Nanobody substitutions against a thiamine-binding protein domain

A helical glutamate, with acidic neighbors on one side and a hydrophobic patch on the other, marked the site on the target, a thiamine-binding protein domain-containing protein from Hoyosella. Every structure here was modelled, and every binding outcome was predicted from those models rather than measured.

Target sequence: MLLAFSVSPAAGDDSGSVSAAVAAAIRVVRESGLPHETTAMFTTIEGEWDEVMAVVKRACDAVGQYSSRTSLVLKADIRPGFTGQLQAKVERVESLLSDSPDQ

Starting nanobody, numbered sequentially along the chain: DVQLVESGGGLVQPGGSLRLSCAASGDIFSIKRDGWYRQAPGKQRELVATIYSSGRINYADSVKGRFTISRDNAKNTVYLQMNSLRPEDTAVYYCNAFITLRSGDLDFYWGQGTLVTVSS

This is the structural model for those sequences.
């Protein structure tokens, strides 16, 4: 499955604490070993259901060290038996956008 | 708790072979996934191979046809057979596992790493 998520502290922390909290969540993702990509707004991870959701839970717990209230937004694309979808989706879009005479 | 211990690293000539092992010990109920990762100096850690309890296997493109991941469930041990080794395979190799403990806890665990050097 592919899962894109964003997690942040929701209590009125200063900007330094927000950055530290988000960095802690991203570190959880990196430490999992799952294929991932972080953009300005979302971190996308690929894996089986249980391992993806374990990472999301731990990322939320990491942010919770910085705030009593945690905000989580996620979207999942659940396709049983498919792998390498993170890179394939990016390659497919780039192919369509760059569909010119030279490919 | 859980310990993952890698072994089998060393110095080898280009074209040679090595077999890495990662033994898992502790309060393990089941291992859902084993993986091998590597990190060369100054580079990010990268996925090399994974094997799921279902038997599903994935390889990085750079190692397909040269490396084989396998698992001995009786010993809770995952192996990486590395053939046709190249200088660019030089890295610290880490094992990672997604494990359900007998307590019911489910988490990722890392080994300490084993150095593989491919040089003439």

That glutamate, target E51, initially met the binder's R33 in CDR1, Y52 in CDR2, and F98 and F108 in CDR3. Framework residues Y37 and W110 hydrogen-bonded to the target backbone at G33 and E31, respectively. This design was the first baseline, and all substitutions were in the binder.

The first candidate, R56->K with F98->N, came out far behind in the prediction. R56 in CDR2 had formed a salt bridge with target E48 and rested on T83, while F98 had lain against target D50, E51 and A54. Lysine kept the charge and asparagine gave up the ring, but no reliable pose emerged to show which mattered.

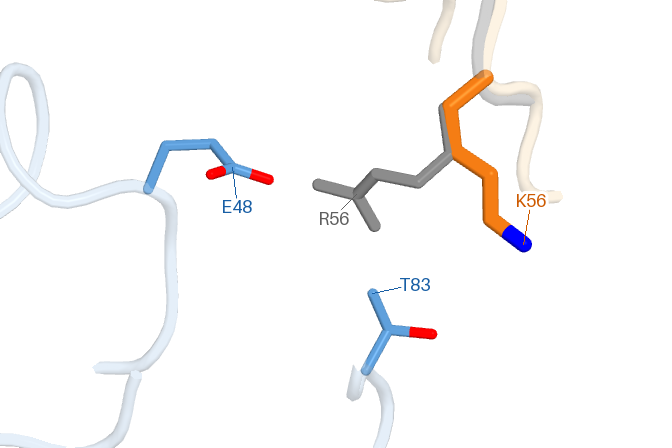
R56->K overlaid on the earlier pose, with the old side chain gray, the new one orange, and target E48 and T83 blue. Here and below, any dashes link polar atoms that lie close in one sampled model; the text goes by what most predictions agree on, which may be fewer bonds.

F98->Y with F108->S also fell far behind the baseline. F108 had covered target S32, L34, E51 and V55. The candidate could not be placed confidently, though a small polar serine would plausibly leave that partly hydrophobic surface bare.

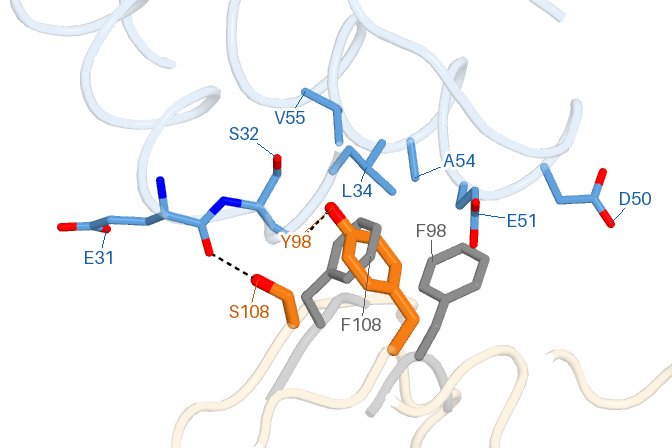
F98->Y and F108->S near target S32, L34, E51 and V55.

Pairing Y52->K with F108->L put the candidate far behind, with no dependable model of the complex. Y52 had touched target E48 and hydrogen-bonded to E51. Lysine might seem suited to those acids, but the pair removed aromatic rings from both CDR2 and CDR3.

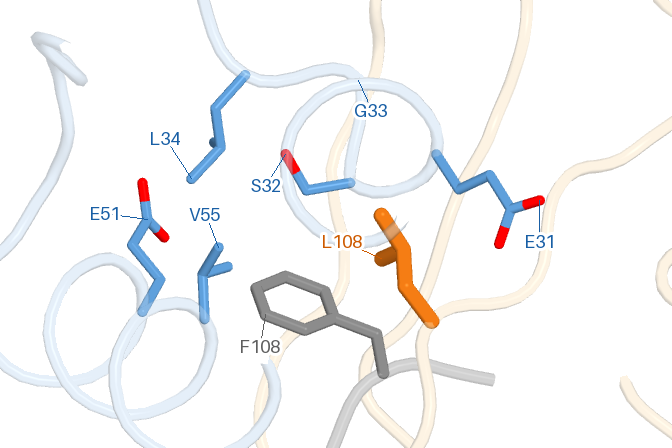
F108->L near target S32, L34, E51 and V55.

R33->K with F98->L came out about level, and the baseline was kept. K33 preserved the salt bridge to target E51, and L98 still met D50 and E51, though not A54. Binder F108 and W110 lost some packing. Conserving charge at one position and hydrophobic bulk at the other apparently sufficed.

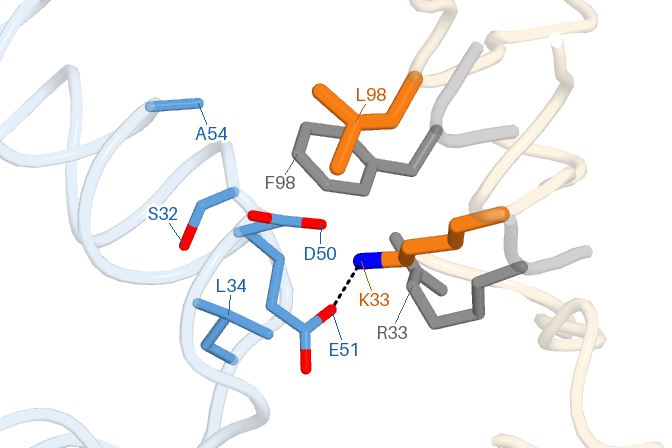
R33->K and F98->L near target D50, E51 and A54.

The prediction placed R33->L with F98->R far behind. Leucine could not continue the salt bridge to target E51, and arginine put a charge where a ring had packed. Either may have hurt, but the new contacts were too uncertain to read.

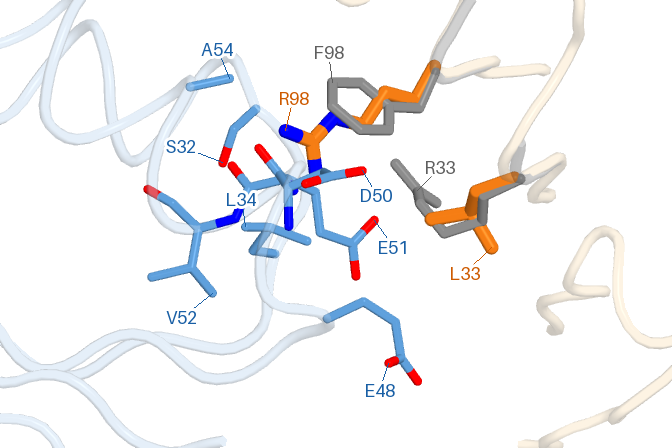
R33->L and F98->R overlaid on the earlier pose near target D50, E51 and A54.

L106->I with D107->E, both in CDR3, came out ahead and became the baseline. L106 had only grazed target D50, whereas I106 sat against D50 and A54. E107 kept the salt bridge to target R58 without the aspartate's packing. Binder F98 shifted from target D50 and A54 toward S32 and L34, and binder R33 lost its salt bridge to target E51 while gaining contact with L34. Better hydrophobic coverage may explain the gain, though neither substitution was tested alone.

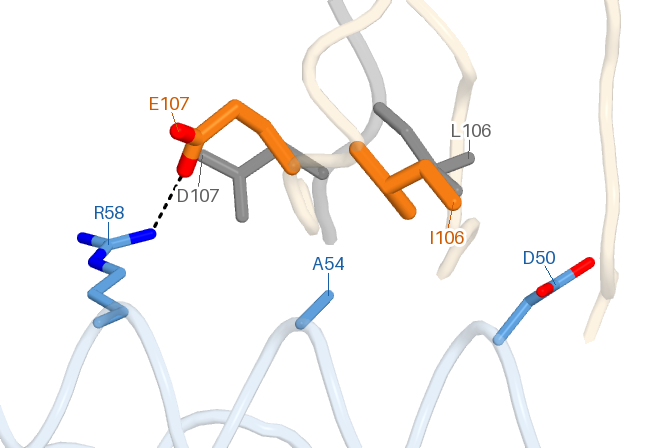
L106->I and D107->E near target D50, A54 and R58.

S54->V with I106->V finished behind this new baseline. Binder position 54, in CDR2, lost its faint contact with target E48, and the shorter V106 reached target A54 but no longer D50. Binder R33 regained its salt bridge, which apparently did not compensate.

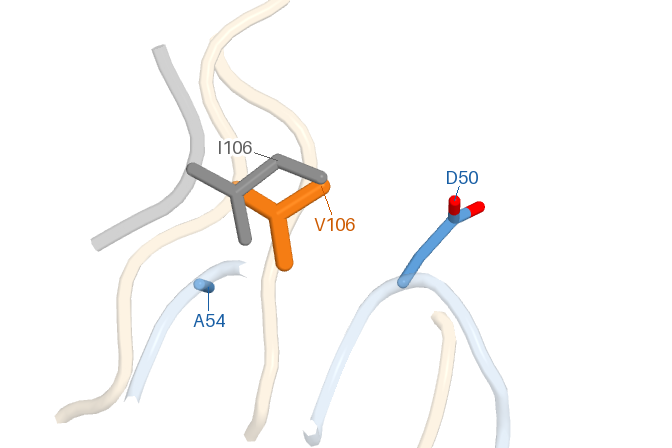
I106->V near target D50 and A54.

The candidate carrying F98->T and I106->K landed far behind, without a trustworthy pose. F98 had been nestled among target S32, L34, E51 and V55, and I106 against D50 and A54. Any attraction between lysine and target D50 was probably outweighed by lost nonpolar packing.

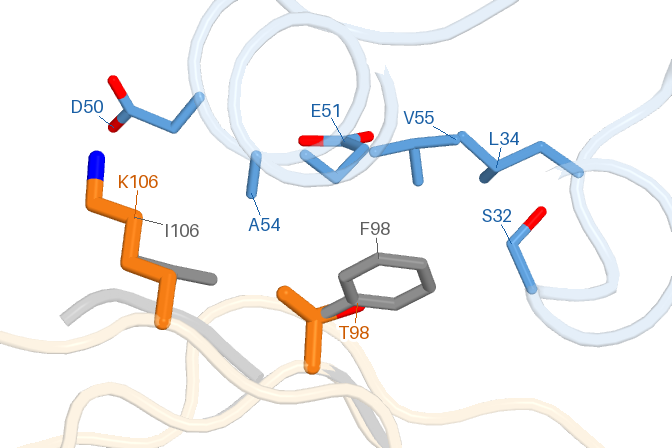
F98->T and I106->K overlaid on the earlier pose near target L34, D50, A54 and V55.

R56->G with N58->E, both in CDR2, came out far behind in the prediction. Glycine gave up the salt bridge to target E48 and the contact with T83. Binder N58 had only brushed T83, while E58 hydrogen-bonded to the target backbone at G84. Binder F108 also lost target V28. Making this loop more negative likely suited the acidic site poorly.

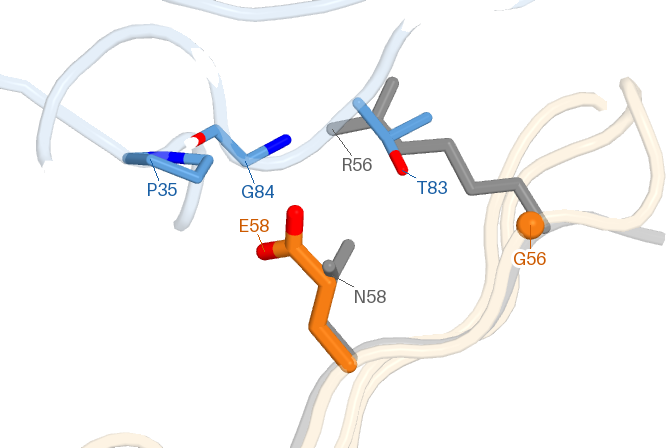
R56->G and N58->E near target P35, T83 and G84, with the old binder overlaid on the new pose.

With S54->K and F108->L, the candidate ended far behind and had no settled placement. Binder S54 had scarcely reached target E48, but F108 had spanned target V28, E31, S32, V55 and R58. Leucine had now fared badly with different partners, suggesting that it could not replace the ring.

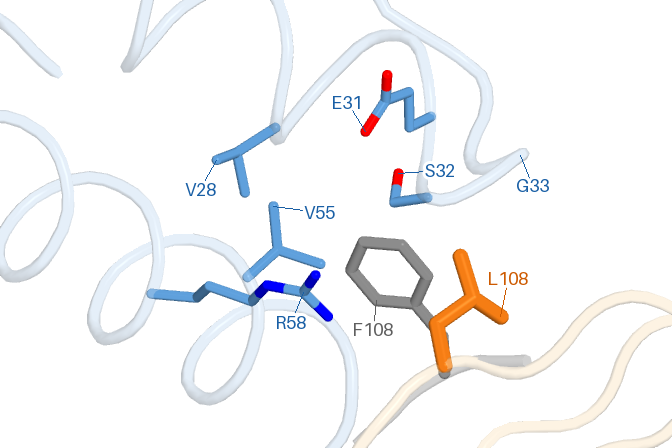
F108->L overlaid on the earlier pose near target V28, S32, V55 and R58.

K32->Y with I106->L drew roughly even and was not carried forward. In CDR1, Y32 exchanged the lysine's salt bridge to target D50 for packing across D50 and E51, while binder R33 recovered its bridge to E51. L106 matched the isoleucine's contacts here, so leucine could apparently serve as well.

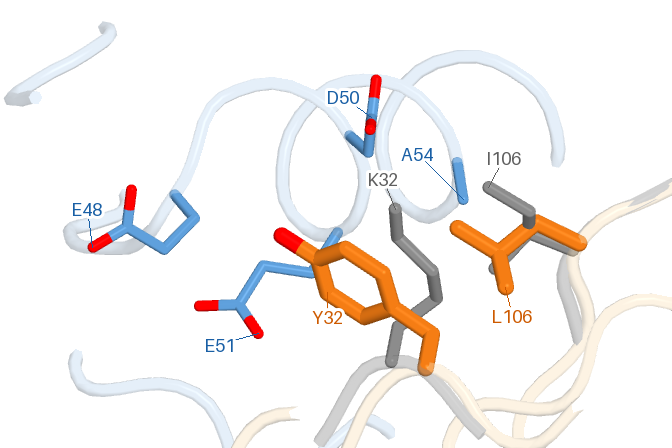
K32->Y and I106->L near target D50, E51 and A54.

R56->T with F98->W dropped far behind. T56 lost the salt bridge to target E48 and only skimmed T83. W98 added target A54 and a hydrogen bond to the S32 backbone, but binder I106 lost A54 and binder F108 lost target V28 and V55, as though the larger ring crowded its neighbors. Framework D61 also came near the like-charged target E91.

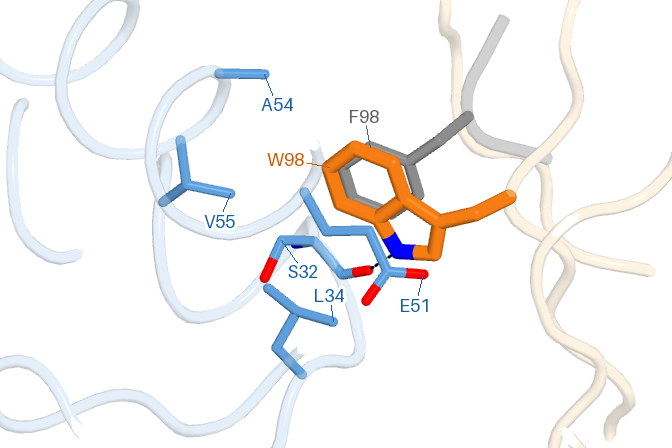
F98->W near target S32, L34, E51, A54 and V55.

Together, R33->L, Y52->D, S54->N and R56->G came out far behind, leaving the pose unresolved. The old side chains had supplied packing on target L34, a hydrogen bond to E51 and a salt bridge to E48. Removing arginines and adding an aspartate opposite these glutamates probably spoiled the charge match.

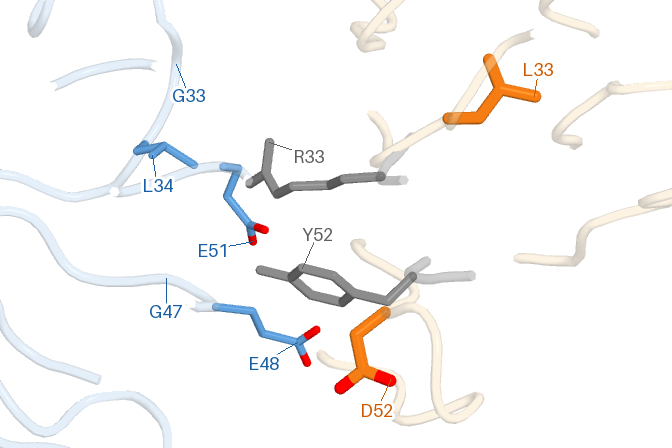
R33->L and Y52->D overlaid on the earlier pose near target L34, E48 and E51.

Y52->Q with F108->A likewise trailed far behind, and no credible complex was modelled. Glutamine might have replaced the tyrosine's hydrogen bond to target E51, but alanine could hardly fill the ring's place among target V28, V55 and R58.

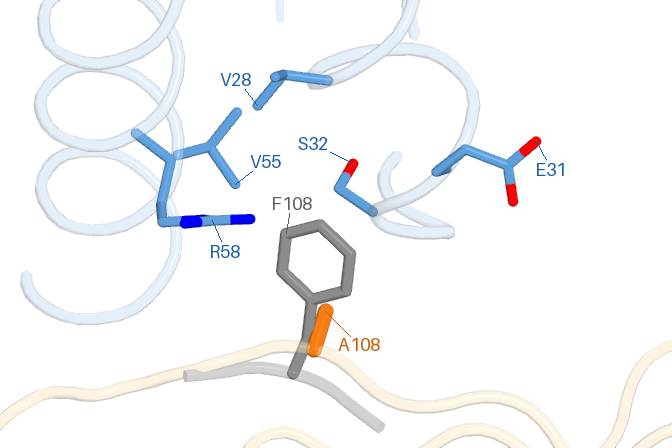
F108->A near target V28, E31, S32, V55 and R58.

S54->T with F108->W moved ahead in the prediction, and both entered the baseline. T54, like the serine, made only marginal contact with target E48. W108 kept the packing against target V28, S32, V55 and R58 and hydrogen-bonded to the E31 backbone. Its indole offers a broad face and a donor that phenylalanine lacks, a plausible source of the gain, although the pair was not separated.

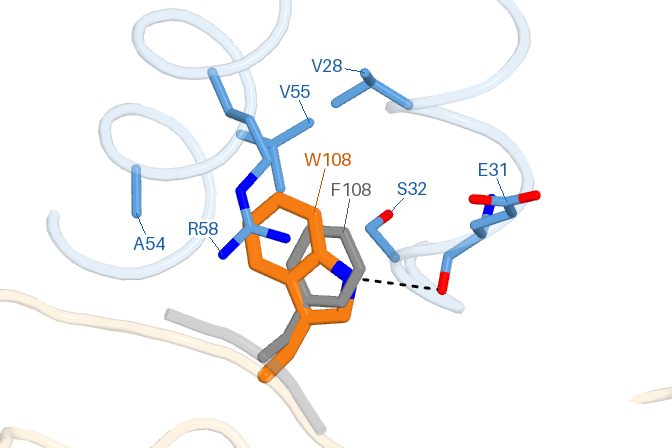
F108->W near target V28, E31, S32, V55 and R58.

K32->N with N58->Y left the prediction about unchanged, so the baseline stood. N32 traded the salt bridge to target D50 for a hydrogen bond and packing with E51. Binder N58 had by then been hydrogen-bonded to target T83, whereas Y58 rested on G84. These exchanges may have roughly cancelled.

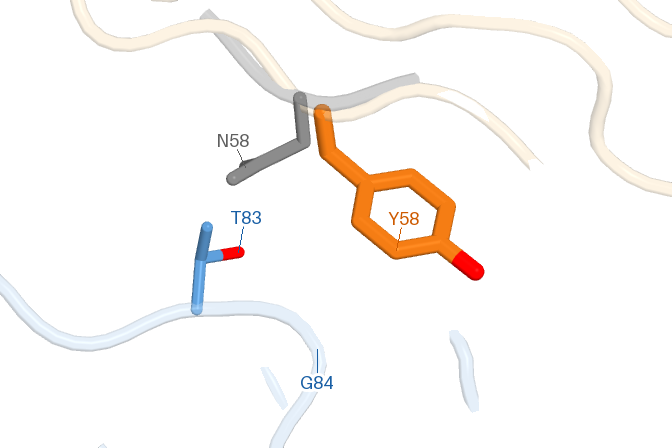
N58->Y near target T83 and G84.

The combination of K32->R, D34->N, N58->Y and D105->E came out ahead and was adopted as the baseline. R32 formed salt bridges with target D50 and E51, where lysine had bridged only to D50, and Y58 left target T83 for G84 and Q87. Binder positions 34 and 105 made no lasting contact before or after. W108 gained target A54 but lost its hydrogen bond, and binder R33 lost its packing on E51. A better charge match may have helped, but no single substitution could be credited.

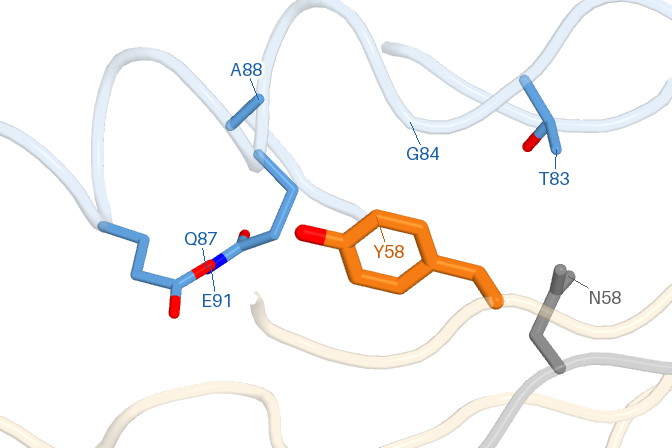
N58->Y near target T83, G84 and Q87.

R33->K, Y58->T, I106->R and W108->A together fell far behind, with no reliable pose. The replaced residues had packed across the site, from target V28 and L34 to A54 and Q87. The result fitted earlier losses with small residues at binder position 108, without isolating that cause.

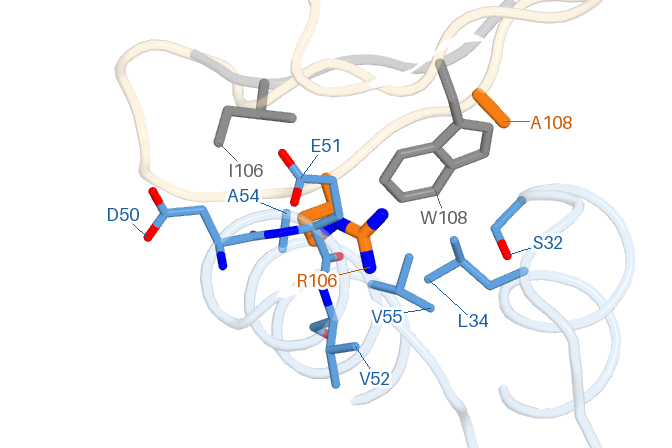
I106->R and W108->A overlaid on the earlier pose near target S32, D50, A54 and V55.

The best design overall carried K32->R, D34->N, S54->T, N58->Y, D105->E, L106->I, D107->E and F108->W. It came out far ahead of the start in the prediction, with an interface modelled at moderate confidence.

Final nanobody: DVQLVESGGGLVQPGGSLRLSCAASGDIFSIRRNGWYRQAPGKQRELVATIYSTGRIYYADSVKGRFTISRDNAKNTVYLQMNSLRPEDTAVYYCNAFITLRSGEIEWYWGQGTLVTVSS

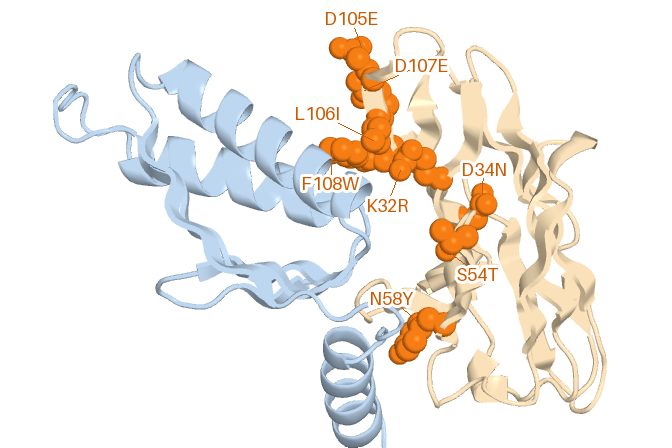
The final complex, with the target pale blue, the binder pale orange, and side chains that differ from the start as orange spheres.

Against this target, the predictions favored a hydrophobic CDR3 over the patch formed by target V28, L34, A54 and V55. That meant a large aromatic at binder position 108, tryptophan in the best design, with phenylalanine at 98 and isoleucine at 106. Leucine was tolerated at 98 and at 106. Around this core they favored complementary charges: binder R32 facing target D50 and E51, binder R56 facing target E48, and an acid at binder 107 facing target R58. A basic residue at binder 33, tyrosines at 52 and 58, and hydrogen bonds from framework Y37 and W110 to the target backbone rounded out the interface, though Y37 and W110 were never varied.

The predictions disfavored candidates that lost the ring at binder 52 or 108, put a polar, charged or oversized residue at 98, shortened or charged 106, removed the charge at 33, or replaced R56, even with lysine. Because substitutions always came in groups, each of these preferences remained an inference from combinations.